# Mutating an antibody Fv against an actinomycete helix-turn-helix protein

The starting design was an antibody Fv that sat with both its heavy and light chains against a helix-turn-helix domain-containing protein from Actinomycetes. All structures and binding effects described here were computed, and none has been tested by experiment.

Target sequence: MSEAADRNPRVRLTSSSETGRAALATTDAAYYIGLAPATLKKWRVTGDGPPYVKIGTRIVYLVEDLHAWLLAHRIK

Starting Fv: VH: QVQLQHSGGGLEQPGGSLRISCAASGFTVSSSKMSWVRQAPGKGLQWVSTIIIAIDMIHYADSVRGRFTVSRDTSKNMVYLQMNSLRVEDTALYYCVKHEFDDSFWGQGTLVTVSS VL: DIQMTQSPATLSVSPGETVTLSCRASQSVDDDVAWYRHKAGQAPMILVSGENIRASGAPARFSGSGYGTEFTLTITSLQSEDFAVYYCLQYYTPEPTFGQGTKVEVK

This is the structural model for those sequences.
Amino acid sequence: MSEAADRNPRVRLTSSSETGRAALATTDAAYYIGLAPATLKKWRVTGDGPPYVKIGTRIVYLVEDLHAWLLAHRIK
Amino acid sequence: QVQLQHSGGGLEQPGGSLRISCAASGFTVSSSKMSWVRQAPGKGLQWVSTIIIAIDMIHYADSVRGRFTVSRDTSKNMVYLQMNSLRVEDTALYYCVKHEFDDSFWGQGTLVTVSS
Amino acid sequence: DIQMTQSPATLSVSPGETVTLSCRASQSVDDDVAWYRHKAGQAPMILVSGENIRASGAPARFSGSGYGTEFTLTITSLQSEDFAVYYCLQYYTPEPTFGQGTKVEVK
């Protein structure tokens, strides 16, 4: 299996409920949290970085997980 | 099942304004990534704008930034492109695009003509 | 902006041939490149993206390859519907850019 993530940043995955839980492909997720896509791709290999969801070969990040991850790394 | 219905195209003069619309069925735009892509006569495809509606994240091509605005009406399952300060080079067939994983779904496009 | 440059501009080939279309990025885009087929009078159709991930409905004769700045689309055994214009697109950034297109026409 390729270590490269799903390369379609325009894809989103959300539950059938309209709870507002959005899913972002790697490029959009990286932009959302202010990082390069390569950083997220590297972190998936090293086990660092925010949580992600894998559906087959596809990788998505839930927006609420990205937000929680940022809060967990805030330096006061 | 996914369908994208265009409306609002037509003829405008340079400096004018026009709004084109994309009505979606078979999915909910509120949880979607949508794009506008255009093709001028005799030219290739040009990306115009993208919106990720759930987080209101919007990007524009340099050639349209400041003149075009993407918006949506989730209650009507619609996406819009407001085109202001139109130029002759904005003449094109405009496509609404829904992105889904490794797939994309395209409307048939609406023609916008800008001429004096 | 990341520029995508396609070659050749036009390719004249016969049905059943295998062809390779090229796309070059002005900077590295990893493998974040998608390929589209655009037949006259129809909406564009995505074919392959990333590490040769074929879109739903895209025939198996299409395959993509490349990493960094050089990318190719290979079409084996050209069919009549494959005479069209082909575009590469980088989606490494949230502001994607298309190449200028390669026209594949019957010889």
């Amino acid at each position: 299996m390729s270590e490269a993530a799903d390369r379609n940043p325009r894809v989103r995955l959300t539950s059938s409920s309209e709870t507002g839980r959005a899913a972002l492909a790697t490029t959009d997720a990286a932009y959302y949290i202010g990082l390069a896509p390569a950083t997220l791709k590297k972190w998936r290999v090293t086990g660092d970085g925010p949580p992600y969801v894998k559906i087959g070969t596809r990788i998505v990040y839930l927006v609420e997980d990205l937000h929680a991850w940022l809060l967990a790394h805030r330096i006061k | 099942q996914v369908q994208l219905q265009h409306s609002g195209g037509g003829l405008e003069q340079p400096g004018g304004s026009l709004r084109i619309s994309c009505a979606a069925s078979g999915f909910t735009v509120s949880s979607s990534k949508m794009s506008w892509v255009r093709q001028a006569p005799g030219k290739g495809l040009q990306w115009v704008s993208t919106i990720i509606i759930a987080i209101d994240m919007i990007h524009y091509a340099d050639s349209v930034r400041g003149r075009f605005t993407v918006s949506r009406d989730t209650s009507k399952n619609m996406v819009y492109l407001q085109m202001n300060s139109l130029r002759v080079e904005d003449t094109a067939l405009y496509y609404c695009v829904k992105h889904e994983f490794d797939d994309s779904f395209w409307g048939q496009g609406t023609l916008v003509t800008v001429s004096s | 902006d990341i520029q995508m440059t396609q070659s050749p501009a036009t390719l004249s080939v016969s049905p059943g041939e295998t062809v390779t279309l090229s796309c070059r990025a002005s900077q590295s885009v990893d493998d974040d490149v998608a390929w589209y087929r655009h037949k006259a009078g129809q909406a564009p159709m995505i074919l392959v993206s990333g590490e040769n991930i074929r879109a739903s409905g895209a025939p198996a004769r299409f395959s993509g390859s490349g990493y960094g700045t050089e990318f190719t689309l290979t079409i084996t055994s050209l069919q009549s519907e494959d005479f069209a214009v082909y575009y590469c697109l980088q989606y490494y950034t949230p502001e994607p850019t298309f190449g200028q297109g390669t026209k594949v026409e019957v010889k």

Numbering runs sequentially along each chain, rather than by an antibody convention. In the starting model, heavy Lys33 of CDR-H1 formed a salt bridge with target Asp28. Around it, the CDR-H2 residues heavy Ile52, Ile55, Met57 and His59 covered a largely nonpolar patch made of target Leu24, Tyr31, Tyr32 and Val63. From CDR-H3, heavy Phe101 lay against target Leu13 and Arg58, while heavy Asp102 paired with the arginine's charge.

Light Asp30 and Asp32 of CDR-L1 formed salt bridges with target Lys41. In CDR-L3, light Tyr91 and Tyr92 made backbone hydrogen bonds to target Thr27, with Tyr92 also touching target Pro37, and light Pro94 rested on target Tyr31. In each round a script mutated the best design so far, the incumbent, and the variant was compared with it.

## Round 1: light Tyr92Trp

Light Tyr92Trp, in CDR-L3, was predicted to bind worse than the starting design. The tyrosine had bonded to target Thr27 through its backbone and leaned on target Pro37. With tryptophan, the complex could not be placed with confidence. The larger ring may have fitted poorly, but there were no reliable contacts to confirm that.

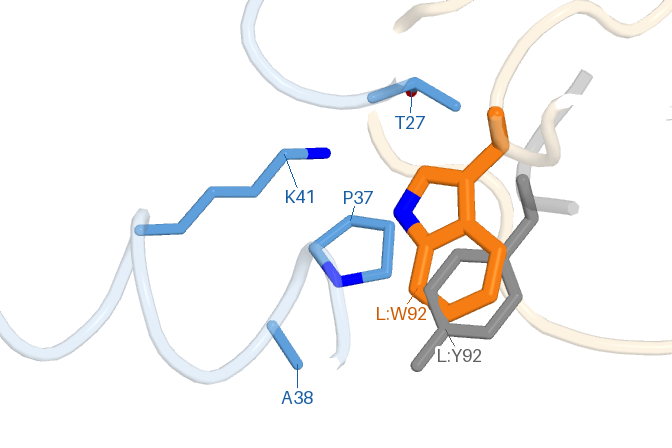
Light Tyr92Trp near target Thr27, Pro37, Ala38 and Lys41, with the old side chain gray, the new one orange and target residues blue. Throughout, dashed lines are the polar contacts of just the one model drawn; the text follows the consensus of the predictions, so the two can differ.

## Round 2: heavy Asp102Met

With heavy Asp102Met in CDR-H3, predicted binding was about the same, and the incumbent stayed. The salt bridge to target Arg58 gave way to packing against that residue. The Fv also shifted, lifting heavy Met57 and His59 off target Tyr31 and breaking the bond from light Tyr91 to target Thr27. Arginine offers an aliphatic stem as well as a charged tip, which may explain why either side chain could serve.

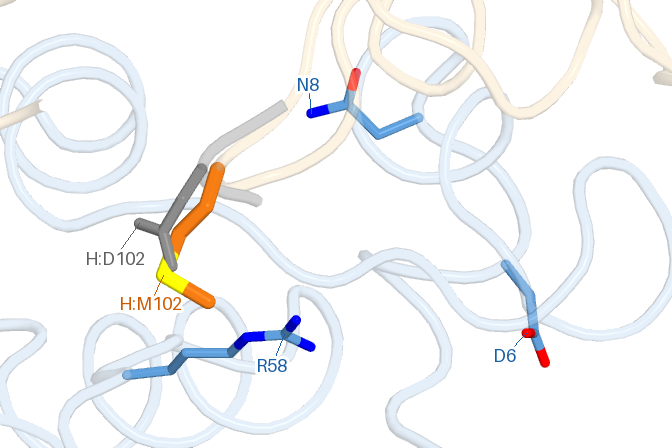
Heavy Asp102Met with target Asp6, Asn8 and Arg58.

## Round 3: light Asp31Pro

The CDR-L1 mutation light Asp31Pro gave a variant predicted to bind worse, and it was dropped. The aspartate had made no consistent target contact, and the proline only grazed target Lys41 in a shifted pose. Proline restricts the backbone, so it may have disturbed the neighboring light Asp30 and Asp32. It also removed a negative charge near the lysine.

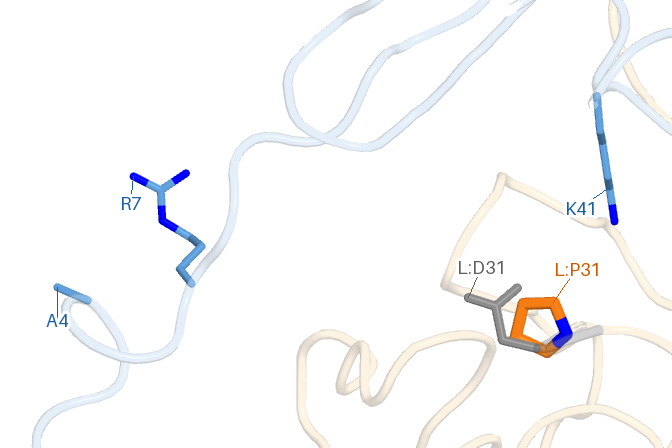
Light Asp31Pro with target Ala4, Arg7 and Lys41.

## Round 4: heavy Ile55Leu and light Asp30Glu

Heavy Ile55Leu and light Asp30Glu together were predicted to bind worse, leaving the starting design in place. The CDR-H2 isoleucine had touched target Leu24, Tyr32 and Val63, and the CDR-L1 aspartate had paired with target Lys41. Both mutations were chemically conservative, one moving a branch point and the other lengthening an acid. Even so, the variant found no dependable pose, and neither mutation could be singled out.

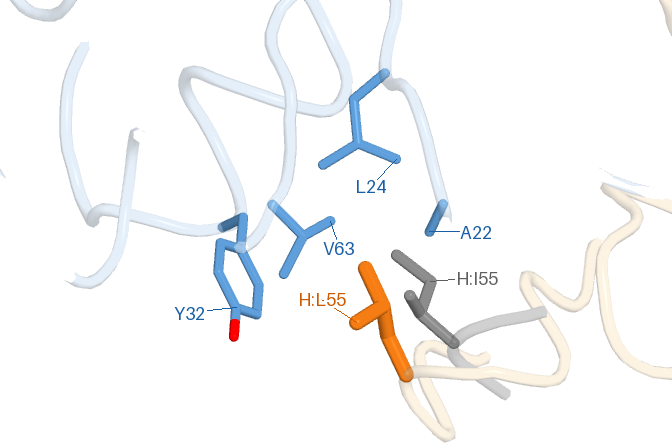
Heavy Ile55Leu with target Ala22, Leu24, Tyr32 and Val63.

## Round 5: heavy Ile55Val and light Tyr91Lys

Combining heavy Ile55Val with light Tyr91Lys produced a design predicted to bind better, and it became the incumbent. The shorter valine kept target Tyr32 and Val63 but no longer reached Leu24. In CDR-L3, the lysine only brushed target Thr27, where the tyrosine had made a backbone hydrogen bond. As the pose moved, light Tyr92 also left target Pro37. These losses did not explain the gain, which belonged to the pair as a whole.

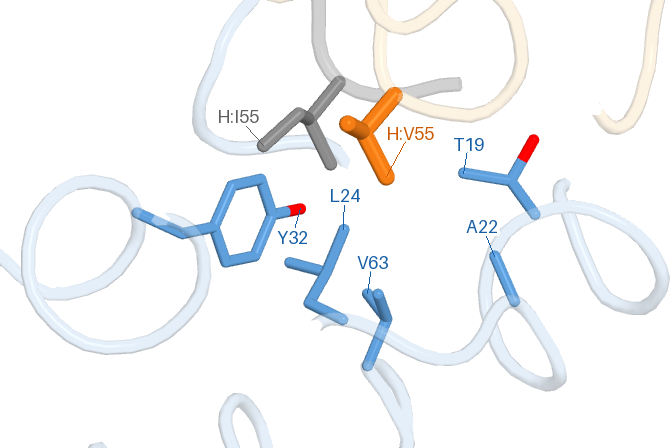
Heavy Ile55Val with target Thr19, Ala22, Leu24, Tyr32 and Val63.

## Round 6: heavy Asp102Tyr and light Tyr92Pro/Pro94Tyr

Heavy Asp102Tyr with light Tyr92Pro/Pro94Tyr was predicted to bind far worse and was discarded. The original residues had supplied the salt bridge to target Arg58, a backbone bond to target Thr27 and packing on target Tyr31, respectively. The variant had no trustworthy placement. Removing one proline from CDR-L3 and adding another could well have reshaped the loop, though the heavy mutation may have contributed too.

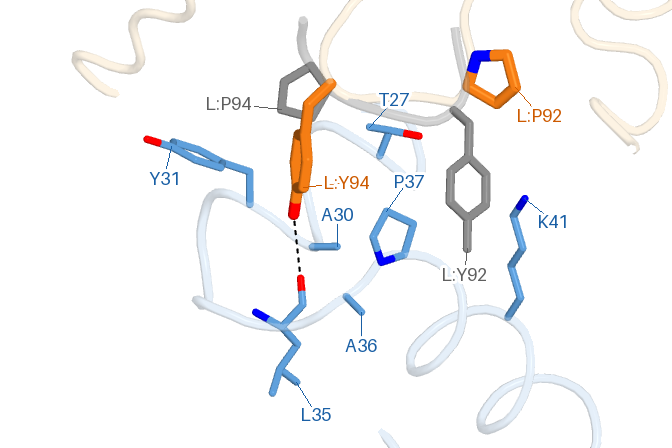
Light Tyr92Pro/Pro94Tyr with target residues including Thr27, Tyr31, Pro37 and Lys41.

## Round 7: heavy Ser104Glu

Heavy Ser104Glu, in CDR-H3, was predicted to bind better and was carried forward. Neither serine nor glutamate held a persistent contact with the target, but the Fv settled differently. Heavy Lys33 now packed against its salt-bridge partner, target Asp28. Light Tyr92 switched its backbone hydrogen bond from target Thr27 to Tyr31 and regained Pro37. The benefit was presumably indirect, through loop shape or overall charge.

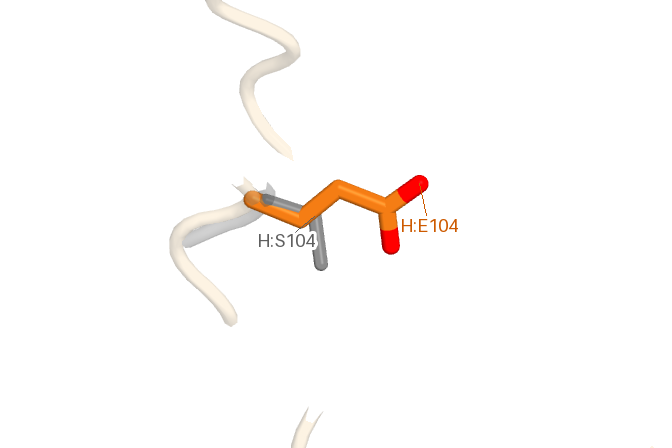
Heavy Ser104Glu, with the old binder laid onto the new pose and no target residue close enough to draw.

## Round 8: light Glu51Ala/Thr93Tyr/Glu95Gln

The triple mutant light Glu51Ala/Thr93Tyr/Glu95Gln was predicted to bind better, and all three mutations entered the incumbent. Light positions 51, in CDR-L2, and 95, in CDR-L3, had no lasting target contact before or after. Light Tyr93 only skimmed target Tyr31, as the threonine had. The clearest change lay elsewhere: in the adjusted pose, light Asp31 joined its neighbors in pairing with target Lys41. That salt bridge plausibly helped, but it could not be traced to any one mutation.

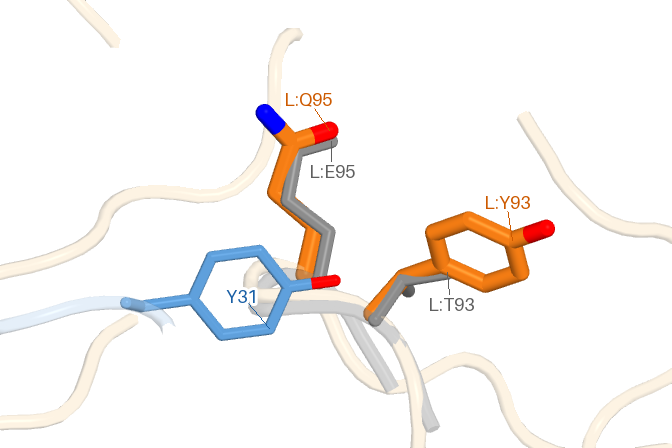
Light Thr93Tyr/Glu95Gln beside target Tyr31.

## Round 9: heavy Val55Ile and light Asn52Gly

Predicted binding was essentially unchanged by heavy Val55Ile with light Asn52Gly, so neither was kept. The pose shifted, and the restored isoleucine reached target Leu24 again while holding Tyr32 and Val63. Light position 52, in CDR-L2, made no stable contact either way. Unless the two effects canceled, heavy position 55 accepted either beta-branched side chain, and its contact with target Leu24 was optional.

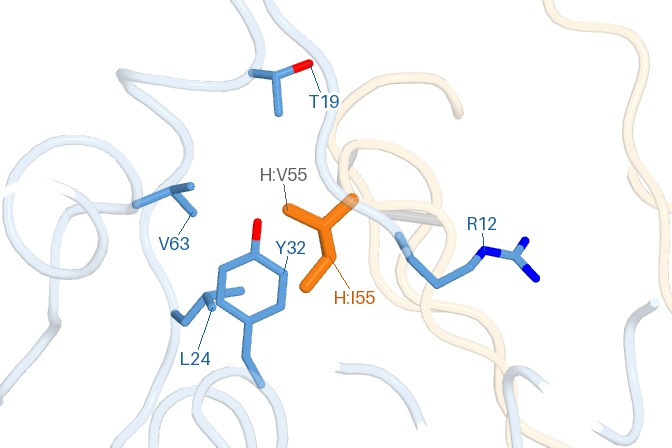
Heavy Val55Ile with target Arg12, Thr19, Leu24, Tyr32 and Val63, the old binder laid onto the new pose.

## Round 10: light Tyr93Ile

On its own, light Tyr93Ile was predicted to bind worse, and the tyrosine stayed. Its glancing contact with target Tyr31 disappeared with isoleucine, and the pose moved. So faint a contact hardly accounted for the result. The tyrosine may instead have supported the shape of CDR-L3 between light Tyr92 and Pro94.

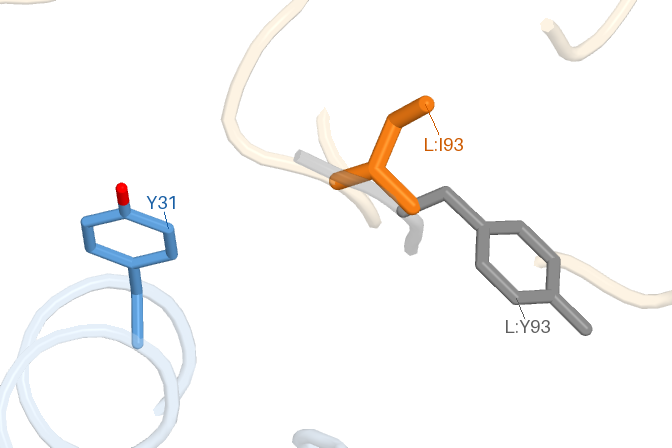
Light Tyr93Ile beside target Tyr31.

## Round 11: light Asp32Gln

Light Asp32Gln, in CDR-L1, was set aside because it was predicted to bind worse. The neutral glutamine lost the salt bridge to target Lys41 and lay against target Thr27 instead. With the accompanying shift, heavy Lys33 stopped packing against target Asp28, and light Tyr92 lost a contact it had by then acquired with target Ala38. The negative charge seemed to matter here, even with other aspartates next door.

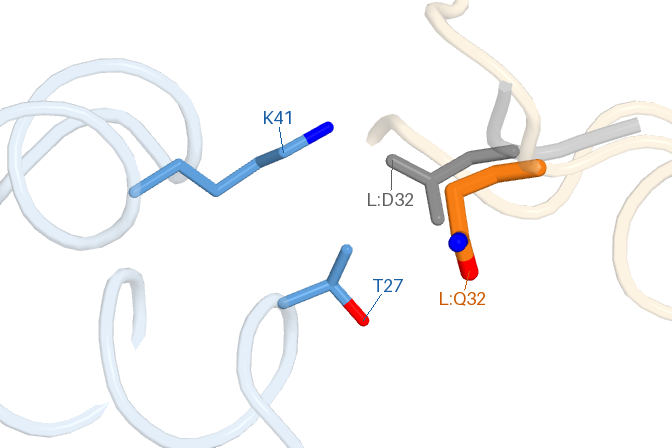
Light Asp32Gln with target Thr27 and Lys41.

## Round 12: heavy Lys33Arg and light Asp31Gly/Tyr92Asn

A variant carrying heavy Lys33Arg and light Asp31Gly/Tyr92Asn was predicted to bind far worse, and the incumbent stood. Heavy Lys33 had paired with target Asp28, and light Asp31 with target Lys41. Light Tyr92 had made its backbone bond to target Tyr31, packed against Pro37 and Ala38, and hydrogen-bonded to the Ala38 backbone. No reliable pose emerged for the variant. Arginine preserved the charge, whereas glycine removed an acid and asparagine a ring, but their effects could not be separated.

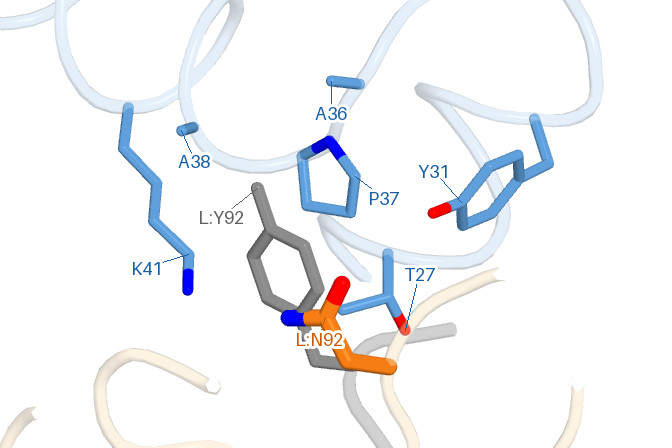
Light Tyr92Asn with target residues including Tyr31, Pro37 and Ala38, the variant laid onto the earlier design's pose.

## Round 13: light Tyr92Phe

Light Tyr92Phe was predicted to bind far worse and was not retained. Phenylalanine kept the backbone bond to target Tyr31 and the contact with Pro37, but lost both the packing and the hydrogen bond at Ala38. The Fv shifted, giving light Asp32 a hydrogen bond to target Thr27 and costing heavy Lys33 its packing against target Asp28. Since only a hydroxyl had been removed, that group probably anchored the ring to the backbone of target Ala38.

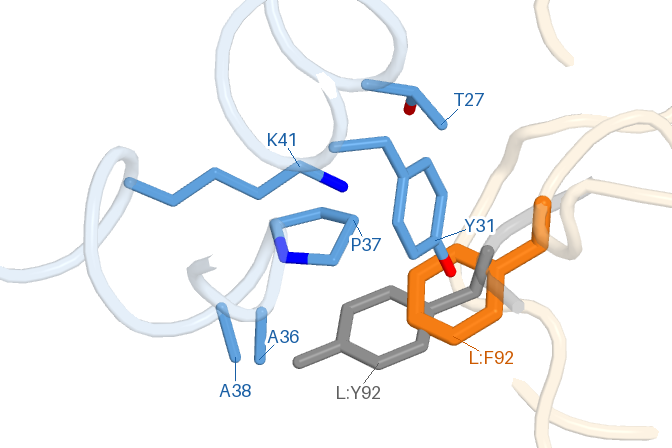
Light Tyr92Phe with target Thr27, Tyr31, Ala36, Pro37, Ala38 and Lys41.

## Round 14: light Asp32Glu

Light Asp32Glu was predicted to bind about as well as the incumbent, which was kept. In a shifted pose, glutamate touched target Thr27, as glutamine had, but also preserved the salt bridge to target Lys41. These two side chains are nearly the same size, so the comparison suggested that charge mattered more than length at this position.

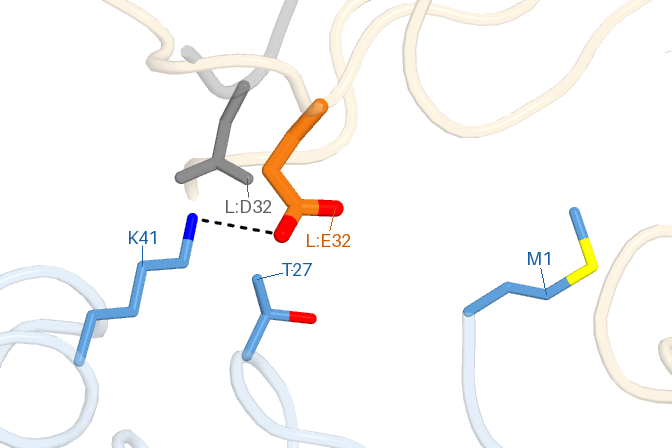
Light Asp32Glu with target Met1, Thr27 and Lys41.

## Round 15: heavy Val55Gln/Phe101Asp and light Tyr92Glu

Heavy Val55Gln/Phe101Asp with light Tyr92Glu was predicted to bind far worse, and none of these was adopted. Heavy Gln55 kept target Tyr32 and bonded to the Arg21 backbone, but lost Val63. Heavy Phe101 had by now been lying on target Arg58 and Val60, and the aspartate retained only Arg58.

Light Glu92 kept the backbone bond to target Tyr31 and gained a salt bridge to Lys41, while abandoning Pro37 and Ala38. In the altered pose, light Asp31 lost its own bridge to target Lys41, and heavy Lys33 its packing against target Asp28. The new polar contacts apparently could not make up for the lost ones.

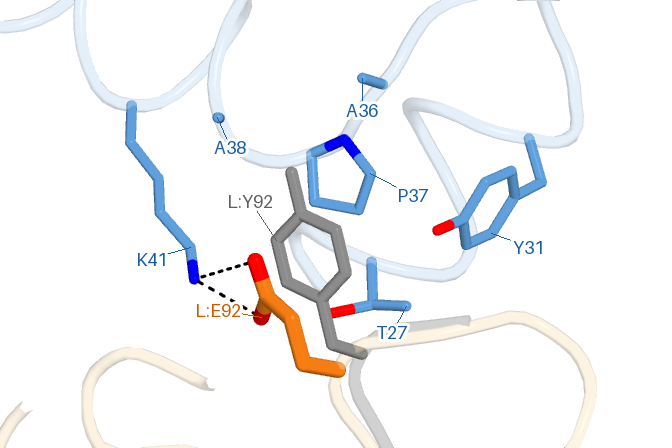
Light Tyr92Glu with target Thr27, Tyr31, Ala36, Pro37, Ala38 and Lys41.

## Round 16: heavy Val55Met/Phe101Gln and light Tyr92Trp

For heavy Val55Met/Phe101Gln with light Tyr92Trp, the prediction was far worse binding, so the incumbent remained. The mutations replaced the valine on target Tyr32 and Val63, the ring on target Arg58 and Val60, and the tyrosine on target Pro37 and Ala38. The resulting pose was too uncertain to interpret. Tryptophan had already fared poorly alone in round 1, making it a suspect, though the heavy mutations could not be cleared.

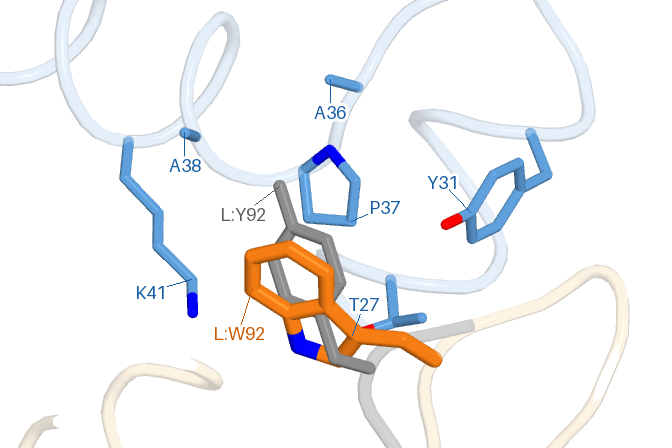
Light Tyr92Trp with target Thr27, Tyr31, Ala36, Pro37, Ala38 and Lys41.

## The final design and what the target favors

The best design was the round 8 incumbent, carrying heavy Ile55Val/Ser104Glu and light Glu51Ala/Tyr91Lys/Thr93Tyr/Glu95Gln. It was predicted to bind far better than the starting Fv, with a confidently modeled interface.

Final Fv: VH: QVQLQHSGGGLEQPGGSLRISCAASGFTVSSSKMSWVRQAPGKGLQWVSTIIIAVDMIHYADSVRGRFTVSRDTSKNMVYLQMNSLRVEDTALYYCVKHEFDDEFWGQGTLVTVSS VL: DIQMTQSPATLSVSPGETVTLSCRASQSVDDDVAWYRHKAGQAPMILVSGANIRASGAPARFSGSGYGTEFTLTITSLQSEDFAVYYCLQKYYPQPTFGQGTKVEVK

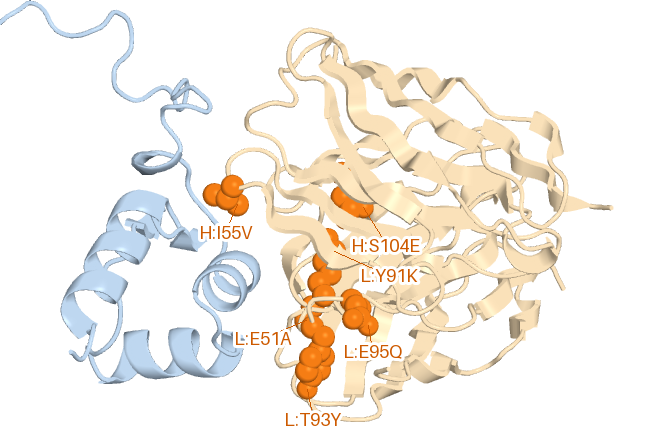
The final complex, with the target pale blue, the binder pale orange and side chains that differ from the start as orange spheres.

The predictions favored tyrosine at light position 92, with its ring against target Pro37 and Ala38 and its hydroxyl apparently bonded to the Ala38 backbone. They also favored acidic residues at light positions 30 to 32, facing target Lys41, with either aspartate or glutamate at 32. Light Pro94 stayed on target Tyr31, and tyrosine was preferred to isoleucine at light position 93.

On the heavy chain, the favored model paired Lys33 with target Asp28 and set nonpolar Ile52, Val55 and Met57 over target Leu24, Tyr32 and Val63, with isoleucine apparently acceptable at 55. Heavy Phe101 covered the target's strand residues Arg58 and Val60, and Arg58 accepted either aspartate or methionine at heavy position 102. Heavy Lys33 and Phe101 were changed only in combinations, so their requirements were less certain. Glutamate was favored over serine at heavy position 104 despite making no steady contact.

The predictions argued against replacing light Tyr92, even with another aromatic residue, against neutralizing light Asp32, and against proline at light position 31. More tentatively, they disfavored polar substitutes for the heavy chain's nonpolar contacts at positions 55 and 101.